Editing a minibinder against a superoxide dismutase family protein

The target is a superoxide dismutase family protein from Alphaproteobacteria.

Target sequence: MILRISLAAAAAALLVSQPAAAQQGGAAEALVAKAAMKDADGKDHGTVTLTQTPSGVLVHAELTGLTPGPHGFHFHAVGECTPPFQSAGGHYNPDEAKHGFVSEDGPHAGDMPNIFADGSGNATADVLTAFVSLDENDENSLFDEDGTAIMVHSGPDDYRTDPAGGSGNRMLCGLVE

Starting binder sequence: QGLSLEQAEEYAEVEKKIVPELEVEKDEKGNIFSFAVGPRILWQLVRNPETGYFEHVARPYQKRQ

Co-folded model of the target and the binder:
Amino acid sequence: MILRISLAAAAAALLVSQPAAAQQGGAAEALVAKAAMKDADGKDHGTVTLTQTPSGVLVHAELTGLTPGPHGFHFHAVGECTPPFQSAGGHYNPDEAKHGFVSEDGPHAGDMPNIFADGSGNATADVLTAFVSLDENDENSLFDEDGTAIMVHSGPDDYRTDPAGGSGNRMLCGLVE
Amino acid sequence: QGLSLEQAEEYAEVEKKIVPELEVEKDEKGNIFSFAVGPRILWQLVRNPETGYFEHVARPYQKRQ
Repeated sequence: MILRISLAAAAAALLVSQPAAAQQGGAAEALVAKAAMKDADGKDHGTVTLTQTPSGVLVHAELTGLTPGPHGFHFHAVGECTPPFQSAGGHYNPDEAKHGFVSEDGPHAGDMPNIFADGSGNATADVLTAFVSLDENDENSLFDEDGTAIMVHSGPDDYRTDPAGGSGNRMLCGLVE
Repeated sequence: QGLSLEQAEEYAEVEKKIVPELEVEKDEKGNIFSFAVGPRILWQLVRNPETGYFEHVARPYQKRQ
């Protein structure tokens, strides 16, 4: 007899056996991904965690070492983070849109609102975006053939200037995996 | 976690400087900030009732109510 466990957060001792294939999907039925965010010197600056929800992808950022103020924050089309990060290509843009939420022909699917670093250089943000998906079967999936990177830029996104909102240099990059 | 209310208000002021035509509208209870240009809502900050922090929400093709 196979016992199904709705949502086991812990308590491995009480989790009676389930078929290996079926149970590996139980607590992980929600699609998740992570990115370790590094600067051009390879120093770690925190993480971004992605969770698929029915309303979109929840992007949770916990970052350090940023200059205080607004920073452009985007998905990039290629899962490569070779400094100074041109290897990541442009913004993730499967629909060939223009940059920016203000643009009538935008935004890029990979566009998100600016994240903000406090006076100590710390940024914590949650972004629910309906423009992307973690399901590899979706046209807007972040798990495409080339992979996807997450980028933090040195300055703010102006939400209108093609191709990157005038957001400056690529400061932090992480692979979506 | 997202933004506290104070941080959400500060965020809105910074974004209005970046986008001069941006209109920021709060609902009656202060749980939603809508960031709009003309009839289009570009994104929102929505208070998570379980945590009290504001999360960004970006959806395509959203119009003002």

All structures and outcomes here are computed predictions, not measurements, and real binding may differ.

The first step makes V57->T in the starting design, whose V57 lies in the fourth strand and grazes target L128. Should someone ordering this variant expect better or worse binding? Far worse, by prediction, so the starting design remains the running best. Threonine grazes L128 too, while binder Y11 and E15 lose their packing against target F116, and binder R59 against target A130. The local contacts do not explain so large a drop.

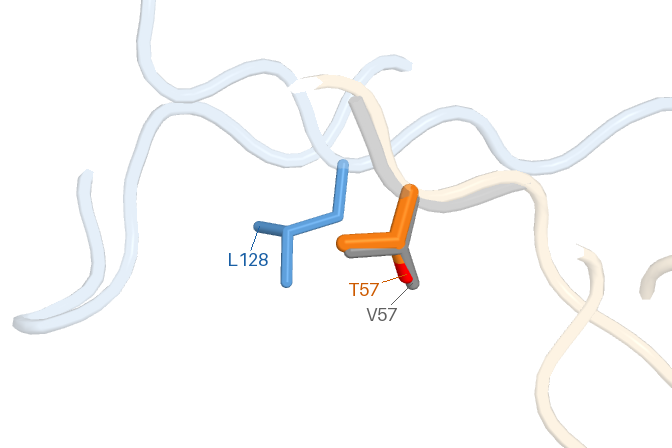
V57->T beside target L128, with the old side chain gray, the new one orange and the target blue. Only one of the repeated predictions is pictured each time, with dashes for its possible hydrogen bonds; the text follows the consensus of the predictions, so the two can differ.

Binder L3, in a loop, only brushes target T124. Is the binder with L3->I weaker or stronger? It is predicted to be stronger and becomes the running best. Isoleucine brushes T124 just as lightly, which leaves the gain unexplained.

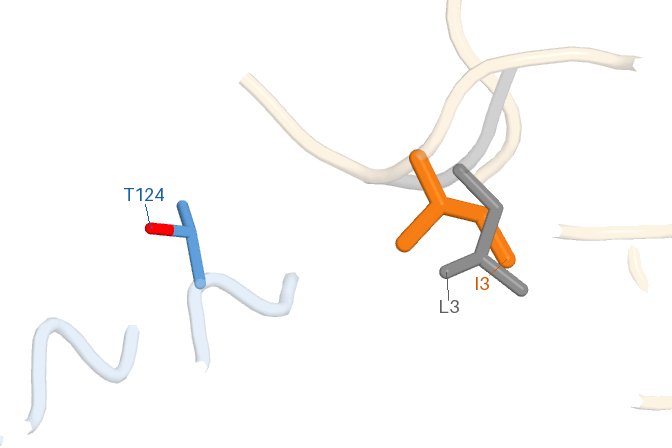
L3->I beside target T124.

W43, in the binder's third strand, rests against target F101, P113 and Y159. Is W43->F predicted to improve on the running best? No, it is a large step backward, and tryptophan stays. Phenylalanine reaches the same partners, but binder V19 loses contact with target Y159. The smaller ring may fill this hydrophobic patch less completely.

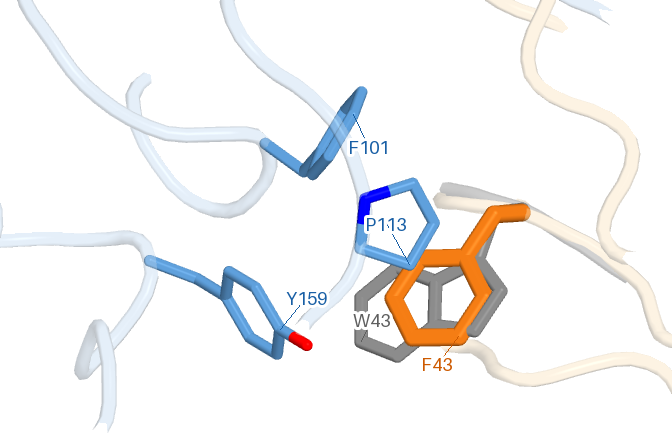
W43->F with target F101, P113 and Y159.

In the binder, helix residue I18 lies against target P70 and D158, and third-strand R40 hydrogen-bonds to the backbone of target F101, V102 and S103. Is binding lower or higher after I18->N + R40->H? Predicted binding is much lower, and neither edit is kept. N18 hydrogen-bonds to the backbone of target D157, while H40 finds no lasting partner. Histidine is probably too short to replace arginine's bonds, though the paired edits prevent blaming either alone.

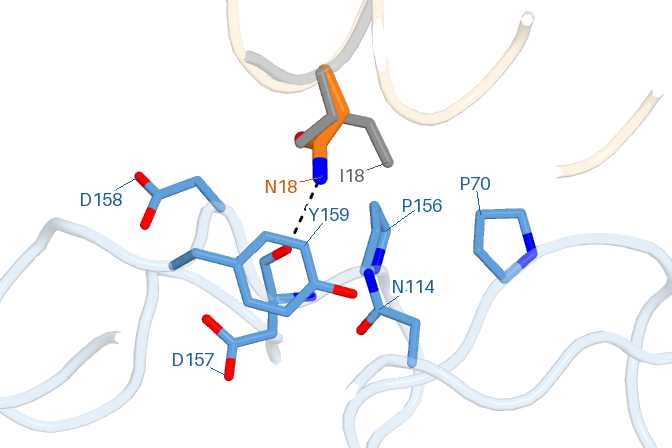
I18->N with target residues including P70, D157 and D158.

Fourth-strand binder residue A58 touches target F101 and F131, and its backbone pairs with that of target L128 and A130. How does the A58->Y variant bind compared with the running best? It is expected to bind far more weakly and is set aside. Tyrosine keeps those contacts and adds target P107 and T129. The likely lesson is that this site suits a small side chain, and a large ring crowds it.

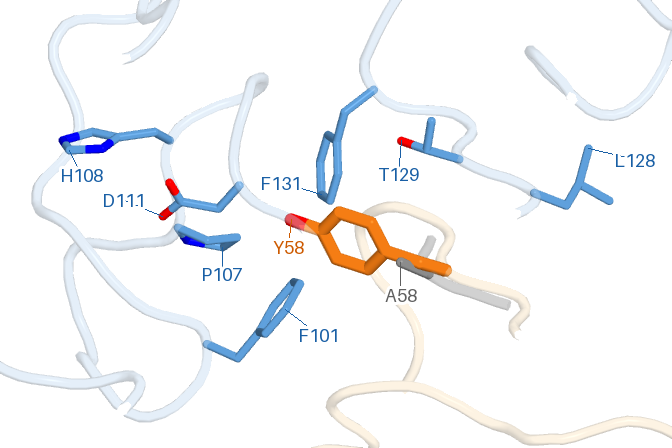
A58->Y with target residues including F101, P107, T129 and F131.

The edit I3->F replaces the binder's loop isoleucine, which skims target T124. Would this variant be a better or worse one to order than the running best? Worse; predicted binding drops sharply, so I3 stays. Phenylalanine also just skims T124, and the contacts offer no reason for the difference.

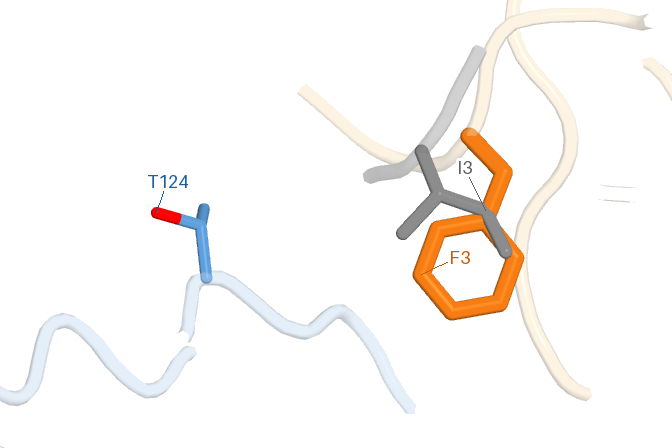
I3->F beside target T124.

H56, in the binder's fourth strand, sits against target P113 and V127 and shares backbone hydrogen bonds with target D126 and L128. Weaker or stronger: the binder with H56->Q? Much weaker in the model, and the edit is dropped. The binder shifts, with glutamine bonding to the backbone of target N114 and F116 and touching target A125. The old packing and the pairing with L128 are gone, which suggests that a ring here helps seat the strand.

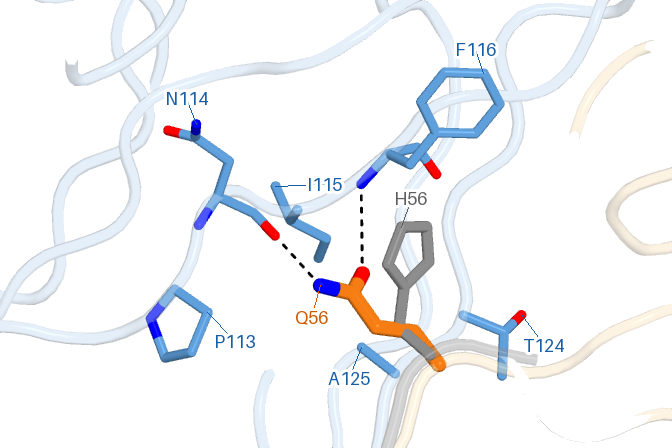
H56->Q, with the old binder laid onto the new pose, near target P113, N114, F116 and A125.

Next along that strand, binder E55 presses against target D126, bringing negative charges together. Does E55->M count as an improvement on the running best? Yes, it is a predicted improvement and is carried forward. Methionine still touches D126 and also reaches target L128. It probably helps by removing the repulsion and offering the leucine a nonpolar partner.

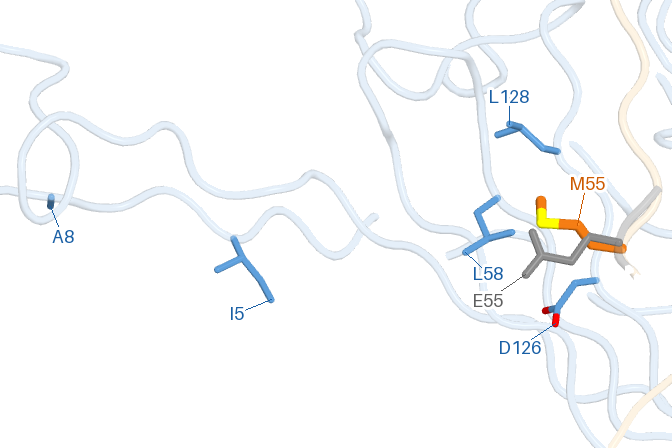
E55->M with target residues including D126 and L128.

Binder W43 contacts target F101, P113 and Y159, while binder H56 contacts target P113 and V127. Does W43->F + H56->Y lower or raise binding? Neither; computed binding is essentially the same, and the running best stands. Both new rings keep their predecessors' partners. Since W43->F alone was very costly, the tyrosine may be compensating, although the binder now also carries M55.

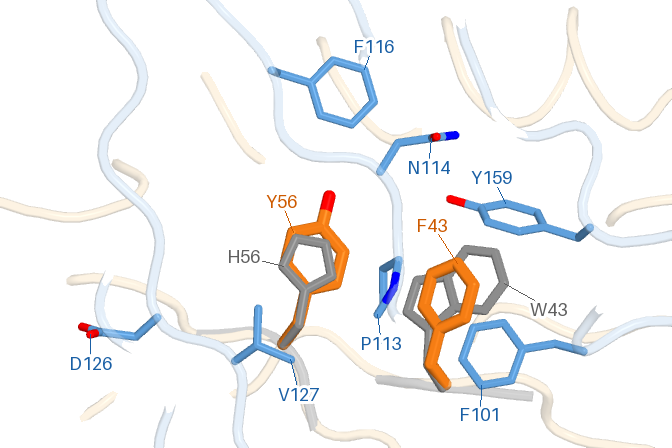
W43->F + H56->Y with target residues including F101, P113, V127 and Y159.

The next step is H56->Y + Y61->F. Binder H56 lies against target P113 and V127, whereas binder Y61, in a loop, has no stable target contact. How does this variant compare with the running best? It is predicted to bind more tightly, and both edits are kept. Y56 preserves the packing and backbone pairing, and F61 still lacks a stable contact. A larger ring covering P113 and V127 is a plausible cause, but neither edit is tested alone.

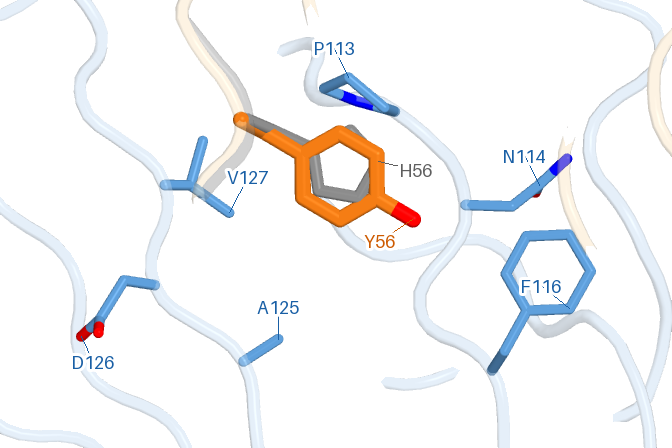
H56->Y with target residues including P113, D126 and V127.

W43->M replaces the binder tryptophan resting on target F101, P113 and Y159. For someone weighing an order, does it bind better or worse than the running best? Worse; modelled binding drops, and W43 stays. Methionine keeps P113 and Y159 but misses F101, and binder E15 loses its hydrogen bond to target N114. A flexible nonpolar chain seems only a partial substitute for the broad ring.

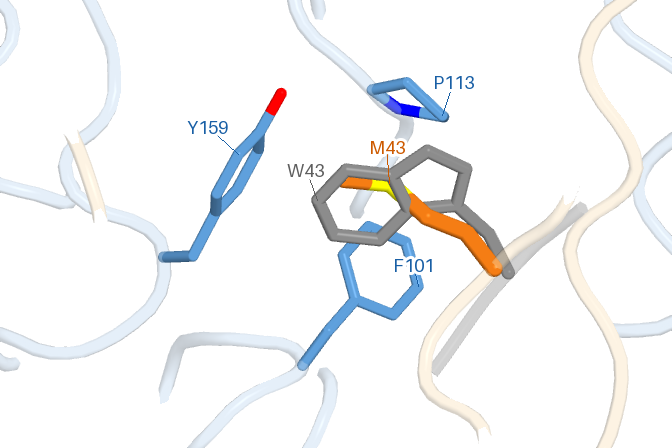
W43->M, with the old binder laid onto the new pose, near target F101, P113 and Y159.

W43->K alters the same binder position, still facing target F101, P113 and Y159. Is the result weaker or stronger? It is predicted to be far weaker and is discarded. The model cannot place this binder reliably, so no new contacts can be described. Burying a charge in a hydrophobic patch is presumably costly.

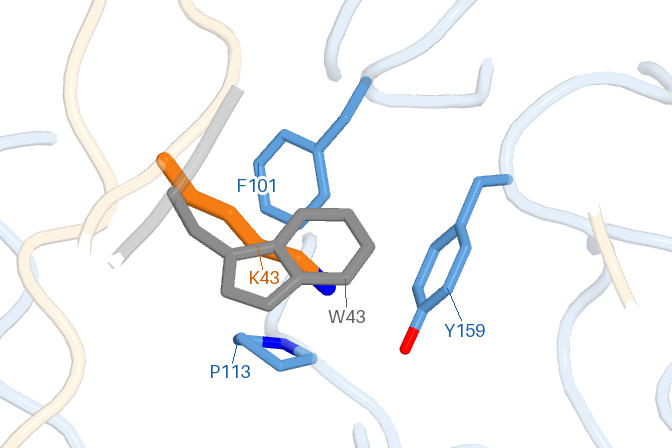
W43->K with target F101, P113 and Y159.

Binder R59, in the loop after the fourth strand, makes only glancing contact with target A130 and F131. Is R59->T expected to be an improvement? No, it is a step backward, and arginine stays. Threonine settles more closely against A130, so the contacts do not account for the loss.

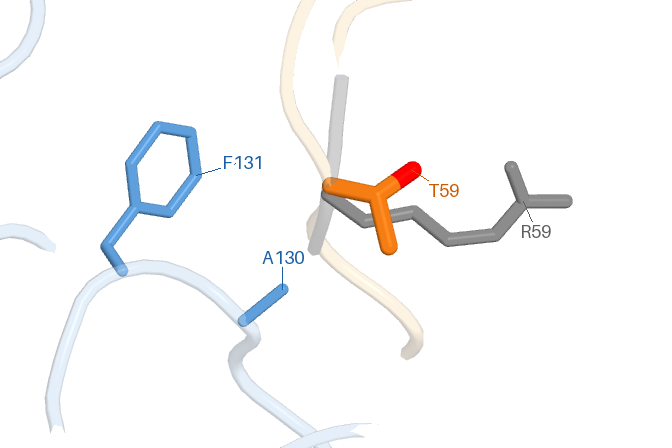
R59->T with target A130 and F131.

In the binder's helix, I18 now touches target P70, P156 and D158. Is binding lower or higher after I18->A? Neither; the prediction is about the same, and the running best keeps I18. Alanine makes no lasting contact, but binder V19 moves from target V102 to Y159, and binder E21 and V37 pick up V102. Either these adjustments offset the loss or I18 contributes little.

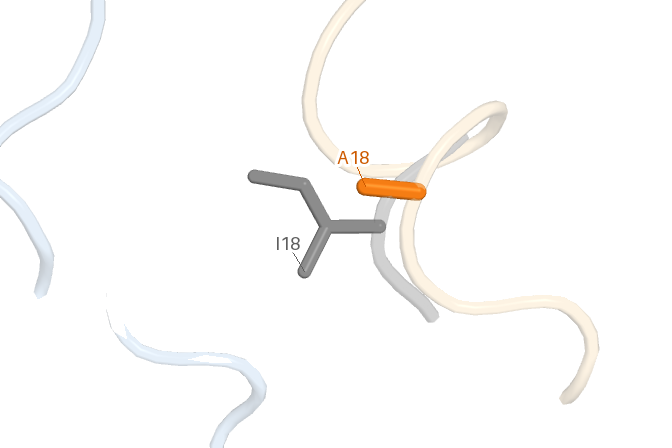
I18->A, with the old binder laid onto the new pose and no target residue close enough to draw.

Y11, also in the binder's helix, leans on target F116. How does the Y11->F variant bind relative to the running best? About equally well in the model, so Y11 stays. Phenylalanine keeps the contact with F116, which suggests that the ring is enough without the hydroxyl.

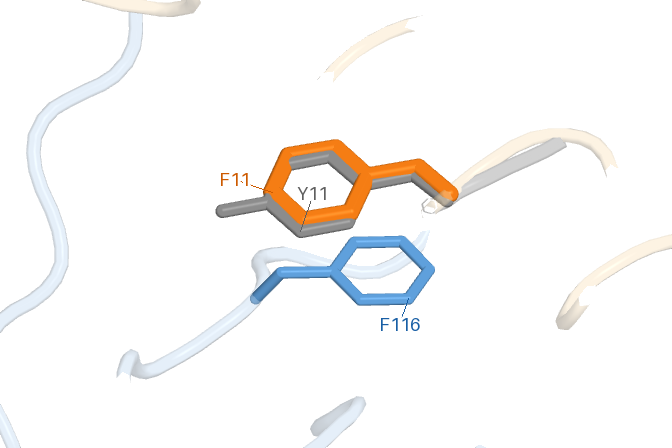
Y11->F beside target F116.

Binder Y56 covers target P113 and V127 and pairs through its backbone with target D126 and L128. Would ordering Y56->E promise better or worse binding? Much worse, by prediction, and tyrosine stays. Glutamate keeps the pairing and V127 but loses P113, while binder R40 loses its bonds to target F101 and V102. As with glutamine, a flexible polar chain appears to be a poor replacement for a ring on this nonpolar surface.

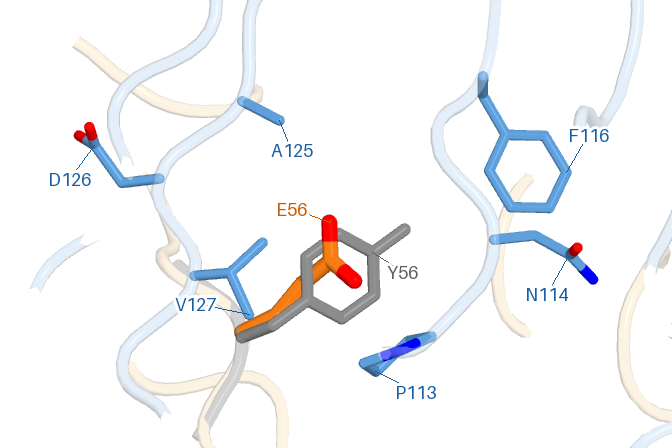
Y56->E with target residues including P113, D126 and V127.

The best design overall carries L3->I + E55->M + H56->Y + Y61->F. It is predicted to bind far better than the starting design, and its interface is modelled with confidence.

Final binder sequence: QGISLEQAEEYAEVEKKIVPELEVEKDEKGNIFSFAVGPRILWQLVRNPETGYFMYVARPFQKRQ

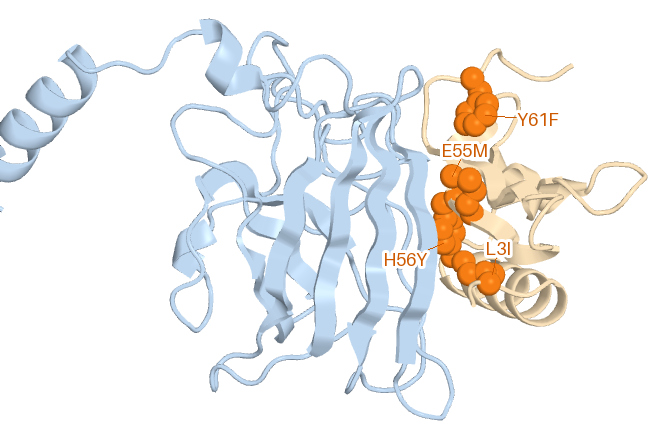
The final complex, with the target pale blue, the binder pale orange and the side chains that differ from the start as orange spheres.

The predictions favor a binder whose fourth strand pairs with the backbone of target D126, L128 and A130. Along that strand, they prefer nonpolar methionine at 55 beside target D126 and L128, a ring such as tyrosine at 56 over target P113 and V127, and small alanine at 58 against target F101 and F131. Tryptophan is the most dependable choice at binder position 43, facing target F101, P113 and Y159. Binder R40 looks worth keeping for its hydrogen bonds to the target backbone, though it is never edited alone.

The binder's helix appears more forgiving, accepting phenylalanine at 11 or alanine at 18. For reasons the contacts leave open, the predictions also prefer isoleucine at binder position 3, valine at 57 and arginine at 59. They disfavor a negative charge at 55 or 56, glutamine at 56, a bulky ring at 3 or 58, and a flexible chain, especially a charged one, at 43.